# A Nanobody Against a RidA Family Protein: Mutations at the Interface

The target is a RidA family protein from Actinomycetes, and the binder is a nanobody. Both are numbered sequentially along the chains shown.

Target sequence: MTITIETTPVDETGRLVHAEDATAQLCLAFARLESALAARGLGASAITGLLVRTCTPADPSDLADLVEEWLDGAPVPVDLVGVAHLALPGMLVELSAQVPFTHSDPDPKDRP

Starting nanobody: EVQLVESGGGLVQAGGSLRLSCVASGIDISTRNLAWYRQPPGNERDWVATILRRKPYPADSVKGRFTVSRDNAKNTLYLQMNSLEPEDTATYYCWDFNEGIWGQGTLVTVSS

The predicted pose of the binder on its target:
Amino acid sequence: MTITIETTPVDETGRLVHAEDATAQLCLAFARLESALAARGLGASAITGLLVRTCTPADPSDLADLVEEWLDGAPVPVDLVGVAHLALPGMLVELSAQVPFTHSDPDPKDRP
Amino acid sequence: EVQLVESGGGLVQAGGSLRLSCVASGIDISTRNLAWYRQPPGNERDWVATILRRKPYPADSVKGRFTVSRDNAKNTLYLQMNSLEPEDTATYYCWDFNEGIWGQGTLVTVSS
Repeated sequence: MTITIETTPVDETGRLVHAEDATAQLCLAFARLESALAARGLGASAITGLLVRTCTPADPSDLADLVEEWLDGAPVPVDLVGVAHLALPGMLVELSAQVPFTHSDPDPKDRP
Repeated sequence: EVQLVESGGGLVQAGGSLRLSCVASGIDISTRNLAWYRQPPGNERDWVATILRRKPYPADSVKGRFTVSRDNAKNTLYLQMNSLEPEDTATYYCWDFNEGIWGQGTLVTVSS
């Protein structure tokens, strides 16, 4: 059983930062993912699947390179998927990381 | 207590070069995702470049002109700025994504 950790390029107040800059947004989303993983005692190697949603027409190779660098050789399956838009105006990236559910976690009720 | 202190700013003519320093205390920068930001007069802070693990990721506007590096022995992040333009005038800040803290900034003024 896995759970999904989703991170977006928002600051500590929930506000989008780096509007219209996909590289900066991805850097922030990864930093937030690191913090969320660390809070659970996990690192990137615990991720069983990583989905990167993007809505930028810019060259996706820079995003793919940044994902590769962040993983630093961790054998994580990655999907980079184009979407029409994300939750906030100017938001260009969103991360979804699947990680193992541990017995100490609260029972994760899937939406009925 | 985590502190970041920027220095090395000053007045420089267009086409010139300048190296900024960010000295960290309270963290080991070798394990951190760090970035440079800048705030032009009267504008919002803009991302300049991130160093993720070992690889720098510059913003498009400075790619090829600015280089981020770190000296782990001095616990210092550097920004080497070449081919400076008046549009590069700003207060430059160091940022640690994991702690969510800013330095106090160092002013760079590029005259035409």

Everything reported here is computed, not measured: the structures are models, and each verdict of better or worse comes from a structure prediction model's view of the interface, not from a binding experiment.

1. The first design carries Y57K, in CDR2 of the nanobody, and is predicted to destabilize the complex. In the starting design, Tyr57 hydrogen-bonds to the target's Asp65 and packs against Leu66 and Glu69. The model cannot place Lys57 reliably, so its new contacts are unknown. Lysine's positive charge might seem suited to two acidic neighbors, but it lacks the aromatic ring, which probably matters here. The starting design remains the best so far.

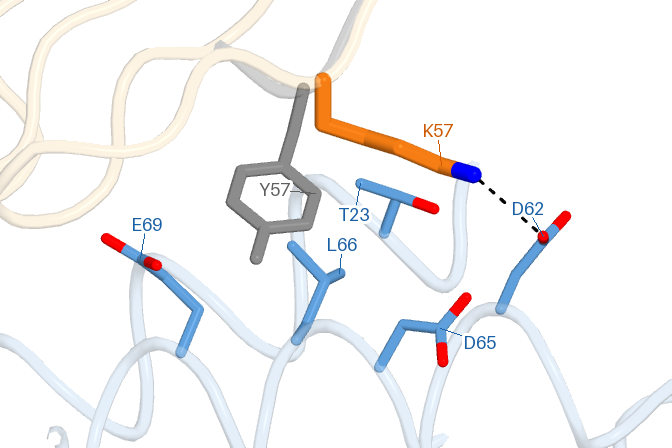
Close-up of Y57K, with the old side chain in gray, the new one in orange and the target's Thr23, Asp62, Asp65, Leu66 and Glu69 in blue. Only one of the repeated predictions is pictured each time, with dashes for its possible hydrogen bonds; some don't hold up in repeat predictions, and the text doesn't count them.

2. Y57M puts a flexible, nonpolar side chain at the same position of the starting design. A large predicted loss follows. Methionine could in principle still pack on Leu66, but it cannot replace the tyrosine's hydrogen bond to Asp65, and its position is not predicted with confidence. Why it fares worse than lysine is not something the contacts explain. The mutation is not kept.

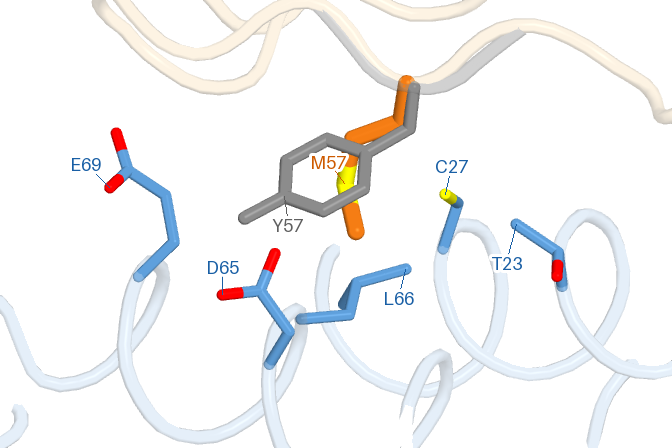
Close-up of Y57M, laid onto the earlier design's pose, with the target's Thr23, Cys27, Asp65, Leu66 and Glu69.

3. Y57T, again made in the starting design, is also predicted to destabilize the complex. Threonine keeps a hydroxyl group but is much smaller than tyrosine and has no ring. A likely reason for the loss is that it cannot both reach Asp65 and cover Leu66 and Glu69 as Tyr57 does, though its own placement is uncertain. Tyr57 stays.

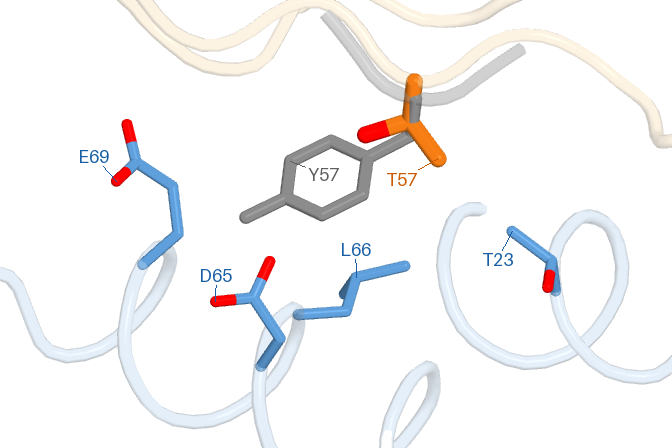
Close-up of Y57T, laid onto the earlier design's pose, with the target's Thr23, Asp65, Leu66 and Glu69.

4. With Y57V, the position receives a small, purely nonpolar side chain, and the result is another predicted loss. Valine can form no side-chain hydrogen bond to Asp65 and offers less surface to Leu66 and Glu69. The model gives no dependable position for it. The starting design is still the best so far.

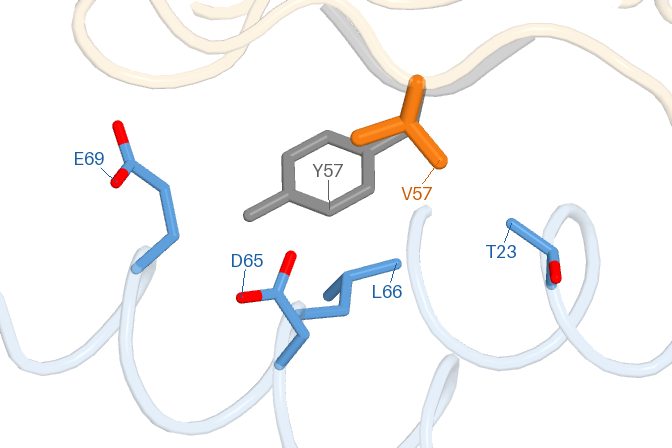
Close-up of Y57V, laid onto the earlier design's pose, with the target's Thr23, Asp65, Leu66 and Glu69.

5. This design combines N33I in CDR1 with N98H and G100Q in CDR3, and it is predicted to stabilize the complex by a large margin. Asn33 had hydrogen-bonded to the target's Glu34; Ile33 instead packs on Cys27, Phe30 and Ala31. Asn98 had only grazed Glu34 and Ser35, whereas His98 packs on Ala31 and Glu34 and hydrogen-bonds to Glu34. Gly100 had no lasting contact, and Gln100 comes only lightly near Asp11 and Glu12. A plausible reading is that a nonpolar side chain suits the nonpolar surface below position 33, while His98 takes over the polar contact with Glu34. The three mutations arrive together, so the gain cannot be divided among them. All three are carried forward in the new best design.

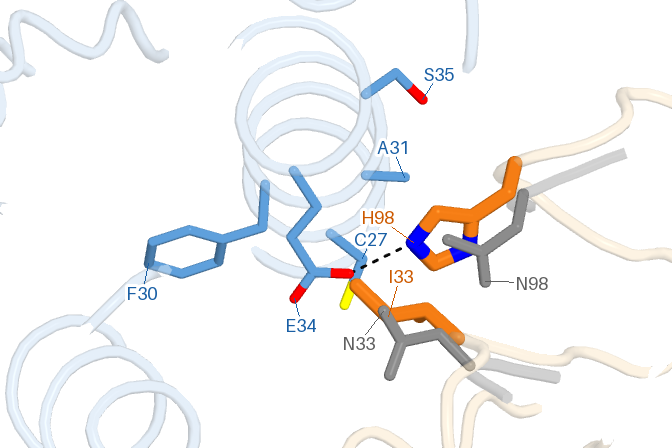
Close-up of N33I and N98H, with the target's Cys27, Phe30, Ala31, Glu34 and Ser35.

6. I33R, R53S and R54Q are made together in the new best design, and the complex is predicted to be less stable. Arg33 forms a salt bridge with Glu34, and its side chain hydrogen-bonds to the backbone of Trp70, but the packing of Ile33 on Cys27, Phe30 and Ala31 is gone. Arg53 had a salt bridge with Glu34 and packed on Trp70; Ser53 has neither, though it hydrogen-bonds to Asp72. Gln54 keeps a backbone hydrogen bond to Glu69 but loses Arg54's salt bridge with Asp72. The whole binding pose also shifts. One charge is gained and two are lost beside an acidic surface, which may contribute, but no single mutation can be blamed. None is kept.

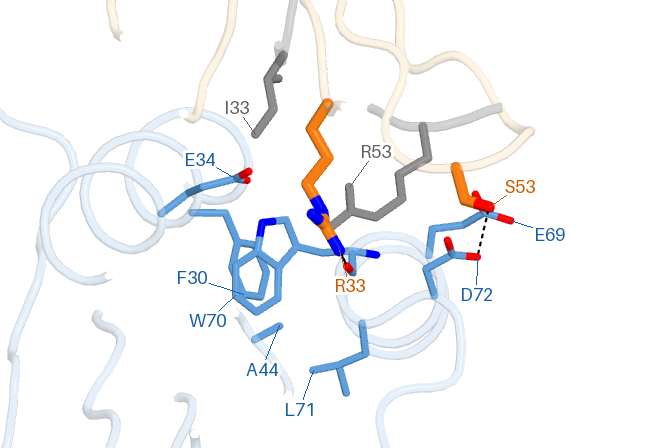
Close-up of I33R and R53S, with the target's Phe30, Glu34, Ala44, Glu69, Trp70, Leu71 and Asp72.

7. The next design joins T31I in CDR1, L52G in CDR2 and F97W in CDR3. Its predicted loss is large. Thr31 had made only slight contact with Glu34, but Leu52 packed on Leu66, Glu69 and Trp70, and Phe97 on Cys27 and Leu28. None of the three new residues is placed reliably. Glycine has no side chain with which to replace leucine's packing, a probable part of the problem, but the separate effects remain unknown. The best design so far is unchanged.

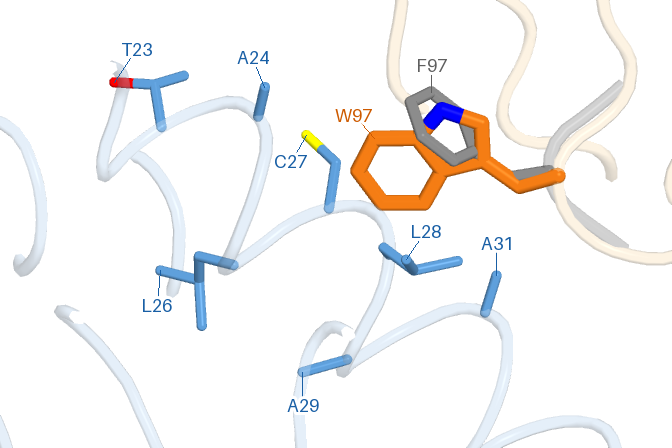
Close-up of F97W, laid onto the earlier design's pose, with the target's Thr23, Ala24, Leu26, Cys27, Leu28, Ala29 and Ala31.

8. R53E reverses a charge in CDR2, and it is predicted to destabilize the complex. Arg53 forms a salt bridge with Glu34, hydrogen-bonds through its side chain to the backbone of Glu69 and Trp70, and packs on Glu69, Trp70 and Asp72. Glu53 keeps only the contact with Asp72, which is now a meeting of two negative charges. Repulsion from this acidic part of the target probably explains the loss. Arg53 is retained.

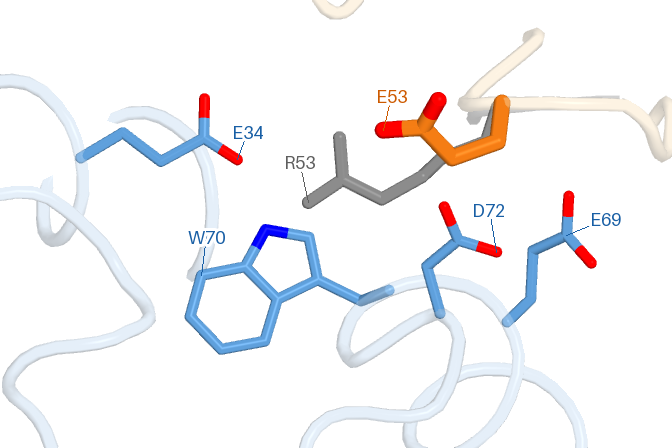
Close-up of R53E, with the target's Glu34, Glu69, Trp70 and Asp72.

9. R53K keeps the positive charge at that position, and the predicted stability is essentially unchanged. Lys53 still packs on Glu69 and Trp70, but it loses the salt bridge with Glu34, the hydrogen bonds to the target's backbone and the contact with Asp72. That so many contacts can go at no predicted cost suggests that a positive charge near these acids matters more than arginine's exact bonds. With no gain to carry forward, the best design so far keeps Arg53.

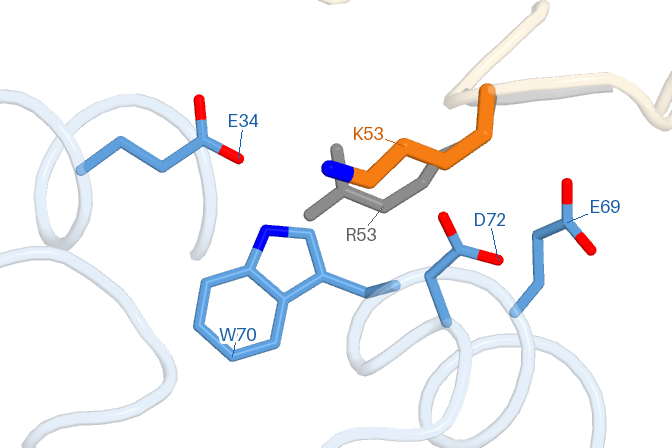
Close-up of R53K, with the target's Glu34, Glu69, Trp70 and Asp72.

10. L52S, a single mutation in the middle of CDR2, brings a large predicted loss. Leu52 packs on Leu66, Glu69 and Trp70; Ser52 merely hydrogen-bonds to Glu69. Nearby, Arg53 loses its contacts with Trp70 and Asp72, while Arg54 gains packing on Glu69. The small, polar serine probably cannot make up for leucine's nonpolar contact with Leu66 and Trp70. Leu52 stays.

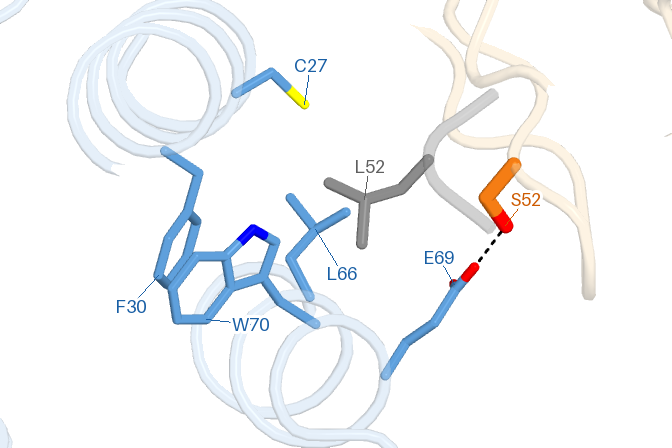
Close-up of L52S, with the target's Cys27, Phe30, Leu66, Glu69 and Trp70.

11. I33G removes the side chain at position 33, and the complex is predicted to be destabilized. Ile33's packing on Cys27, Phe30 and Ala31 disappears, and Gly33 makes no lasting contact. The hydrogen bonds from Tyr57 to Asp65 and from His98 to Glu34 are lost too, as is Leu52's packing on Glu69. The simplest inference is that the nonpolar bulk of Ile33 is useful here. The best design so far keeps it.

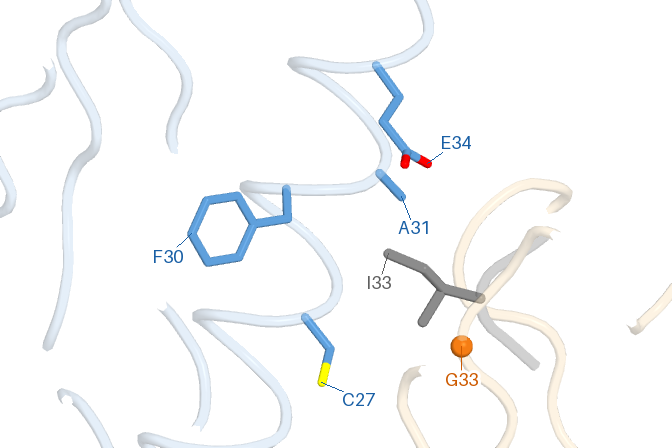
Close-up of I33G, with the target's Cys27, Phe30, Ala31 and Glu34.

12. I33V, L52P and F97L together give a large predicted loss. Val33 packs on Trp70 rather than on Cys27, Phe30 and Ala31. Pro52 still touches Leu66 and Trp70 but not Glu69, and Leu97 keeps Cys27 while losing Leu28. All three replacements are nonpolar, so polarity alone is not the issue; reduced size at positions 33 and 97 may be part of it. The mutations are not separated, and none is carried forward.

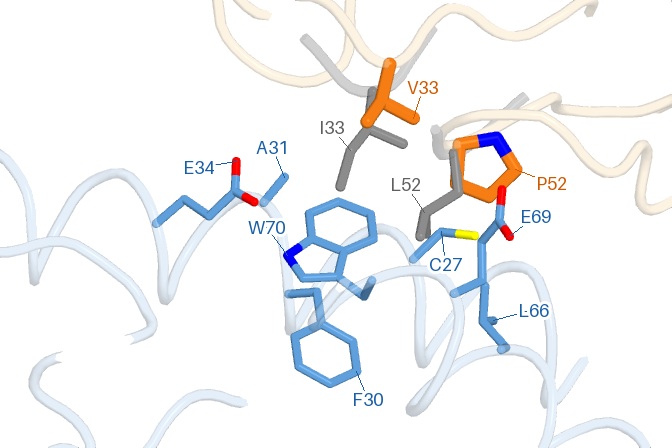
Close-up of I33V and L52P, with the target's Cys27, Phe30, Ala31, Glu34, Leu66, Glu69 and Trp70.

13. In this design, L52Y and K55R in CDR2 accompany F97Y in CDR3, and the complex is predicted to be strongly destabilized. Tyr52 packs on Cys27, Phe30, Leu66 and Trp70, more partners than Leu52 had. Arg55 exchanges Lys55's salt bridge with Asp65 for one with Glu69, and Tyr97 shifts from Cys27 and Leu28 to Leu28 and Ala31. Meanwhile, Arg53 loses its salt bridge with Glu34 and its packing on Glu69 and Trp70. The bulkier Tyr52 may disturb its neighbor, but the combination does not settle this. The best design so far stands.

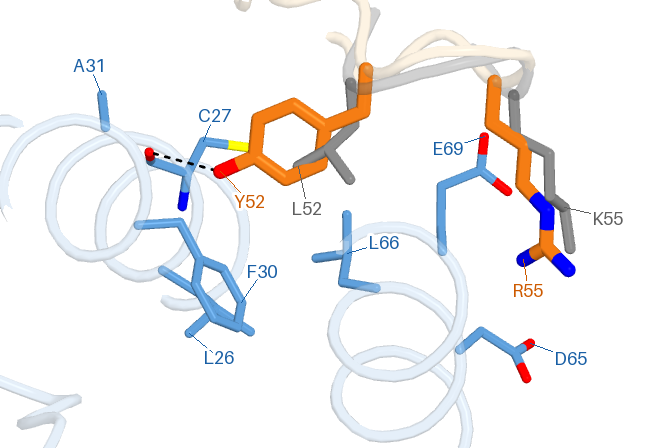
Close-up of L52Y and K55R, with the target's Leu26, Cys27, Phe30, Ala31, Asp65, Leu66 and Glu69.

14. E99D shortens an acidic side chain in CDR3 while keeping its charge, and it yields a predicted gain. Neither Glu99 nor Asp99 has a lasting contact with the target, and the only listed change is the loss of Arg53's salt bridge with Glu34. The contacts therefore do not explain the improvement. E99D is carried forward in the new best design.

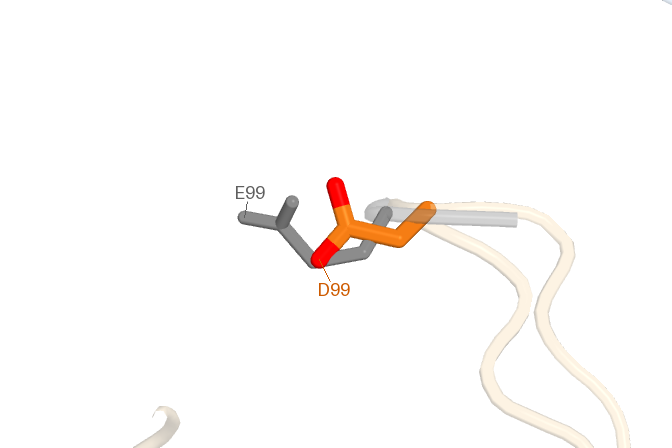
Close-up of E99D, where no target residue lies close enough to be drawn.

15. L52Y and Y57Q in CDR2 are combined with Q100R in CDR3, with a large predicted loss. Tyr52 packs on the same Leu66, Glu69 and Trp70 as Leu52. Gln57, however, loses Tyr57's hydrogen bonds to Asp65 and its packing on Leu66 and Glu69, touching only Thr23. Arg100 gains a salt bridge with Glu12 but gives up Gln100's packing on Asp11 and Leu28. Losing the aromatic ring at position 57 is a likely contributor, though not an isolated one. All three mutations are dropped.

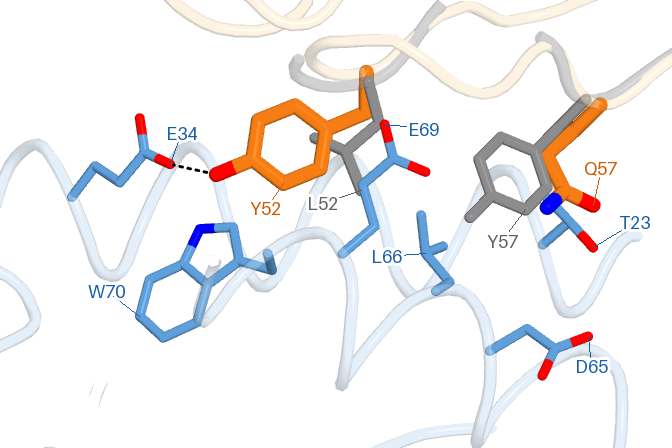
Close-up of L52Y and Y57Q, with the target's Thr23, Glu34, Asp65, Leu66, Glu69 and Trp70.

16. T50W, L52F and R53Y place three aromatic side chains in CDR2, and the prediction is again a large loss. Trp50 packs on Cys27, just as Thr50 did. Phe52 keeps Glu69 and Trp70 but loses Leu66. Tyr53 only skims Glu69 and Trp70, without Arg53's hydrogen bonds to their backbone, and Tyr57 loses its hydrogen bond to Asp65. Crowding and the missing positive charge are both possible causes. The best design so far is unchanged.

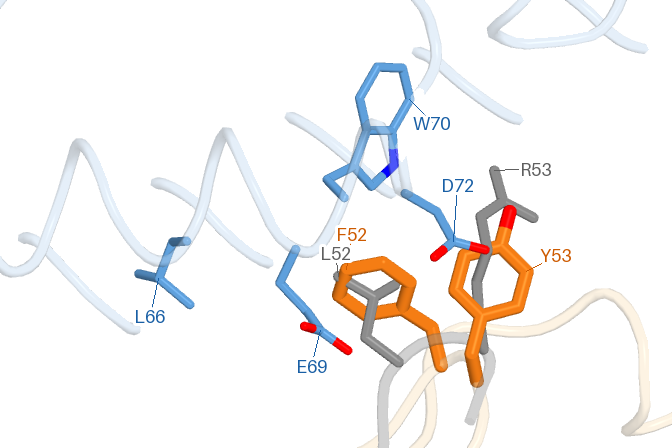
Close-up of L52F and R53Y, with the old binder laid onto the new pose and the target's Leu66, Glu69, Trp70 and Asp72.

17. T50V is a single change in CDR2 from a polar side chain to a nonpolar one of similar size, and it is predicted to stabilize the complex. Both Thr50 and Val50 pack on Cys27. Around them, Leu52 gains contact with Cys27 but loses Glu69, Trp47 gains a hydrogen bond to Asp21, and Arg53 regains its salt bridge with Glu34 while losing its contact with Asp72. Valine's nonpolar surface probably suits Cys27 better. T50V joins the best design so far.

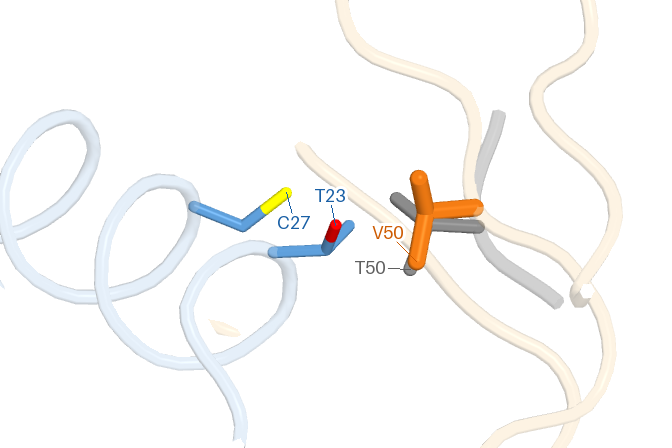
Close-up of T50V, with the target's Thr23 and Cys27.

18. L52I is tested with H98F and Q100N in CDR3, and the complex is predicted to be destabilized. Ile52 packs well, even adding Phe30 and Glu69 to Leu52's partners. Phe98 loses His98's hydrogen bond to Glu34 and its packing on Ala31, and Asn100 barely reaches Glu12, without Gln100's packing on Asp11 and Leu28. The CDR3 losses may outweigh the gains at position 52, but the mutations are not separated. None is kept.

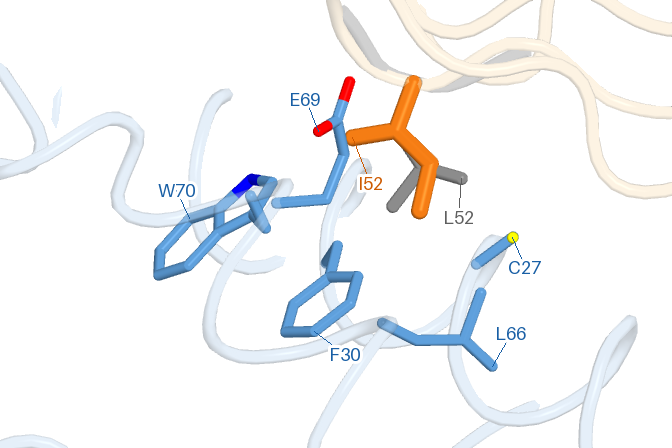
Close-up of L52I, with the target's Cys27, Phe30, Leu66, Glu69 and Trp70.

The overall best is therefore the design completed by T50V. It differs from the starting nanobody by N33I, T50V, N98H, E99D and G100Q, and its complex is predicted to be far more stable than the original.

Final nanobody: EVQLVESGGGLVQAGGSLRLSCVASGIDISTRILAWYRQPPGNERDWVAVILRRKPYPADSVKGRFTVSRDNAKNTLYLQMNSLEPEDTATYYCWDFHDQIWGQGTLVTVSS

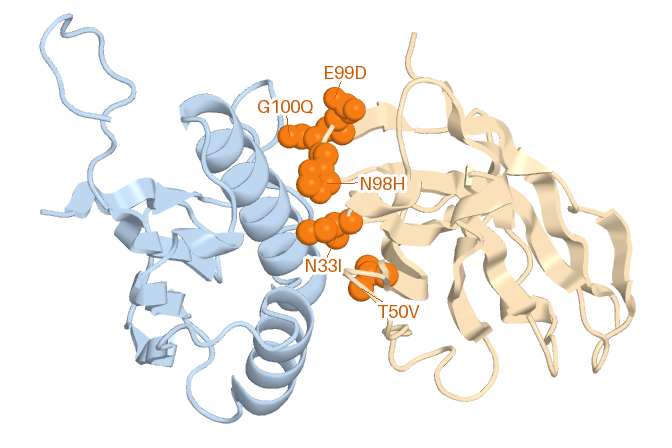
The whole final complex, with the target in pale blue, the nanobody in pale orange and the side chains that differ from the start as orange spheres.

Taken together, the predictions favor a binder with a nonpolar center and positive charge beside the target's acids. Position 52 wants leucine: serine alone is very costly, and no design with another replacement there improves. Position 33 favors isoleucine over glycine, and valine at position 50 is better than threonine; both pack on Cys27. Phe97 also belongs to this nonpolar group, though its replacements were tested only in combinations.

Position 57 calls for tyrosine, which pairs an aromatic ring with a hydrogen bond to Asp65. Position 53 should be positively charged, as arginine or lysine; glutamate is unfavorable near Glu34, Glu69 and Asp72. His98 and Gln100 make useful-looking contacts, but their individual value is unproven, and the benefit of Asp99 remains unexplained. What to avoid, on this evidence, is a small or polar residue at position 52, the loss of the ring at position 57, and negative charge at position 53.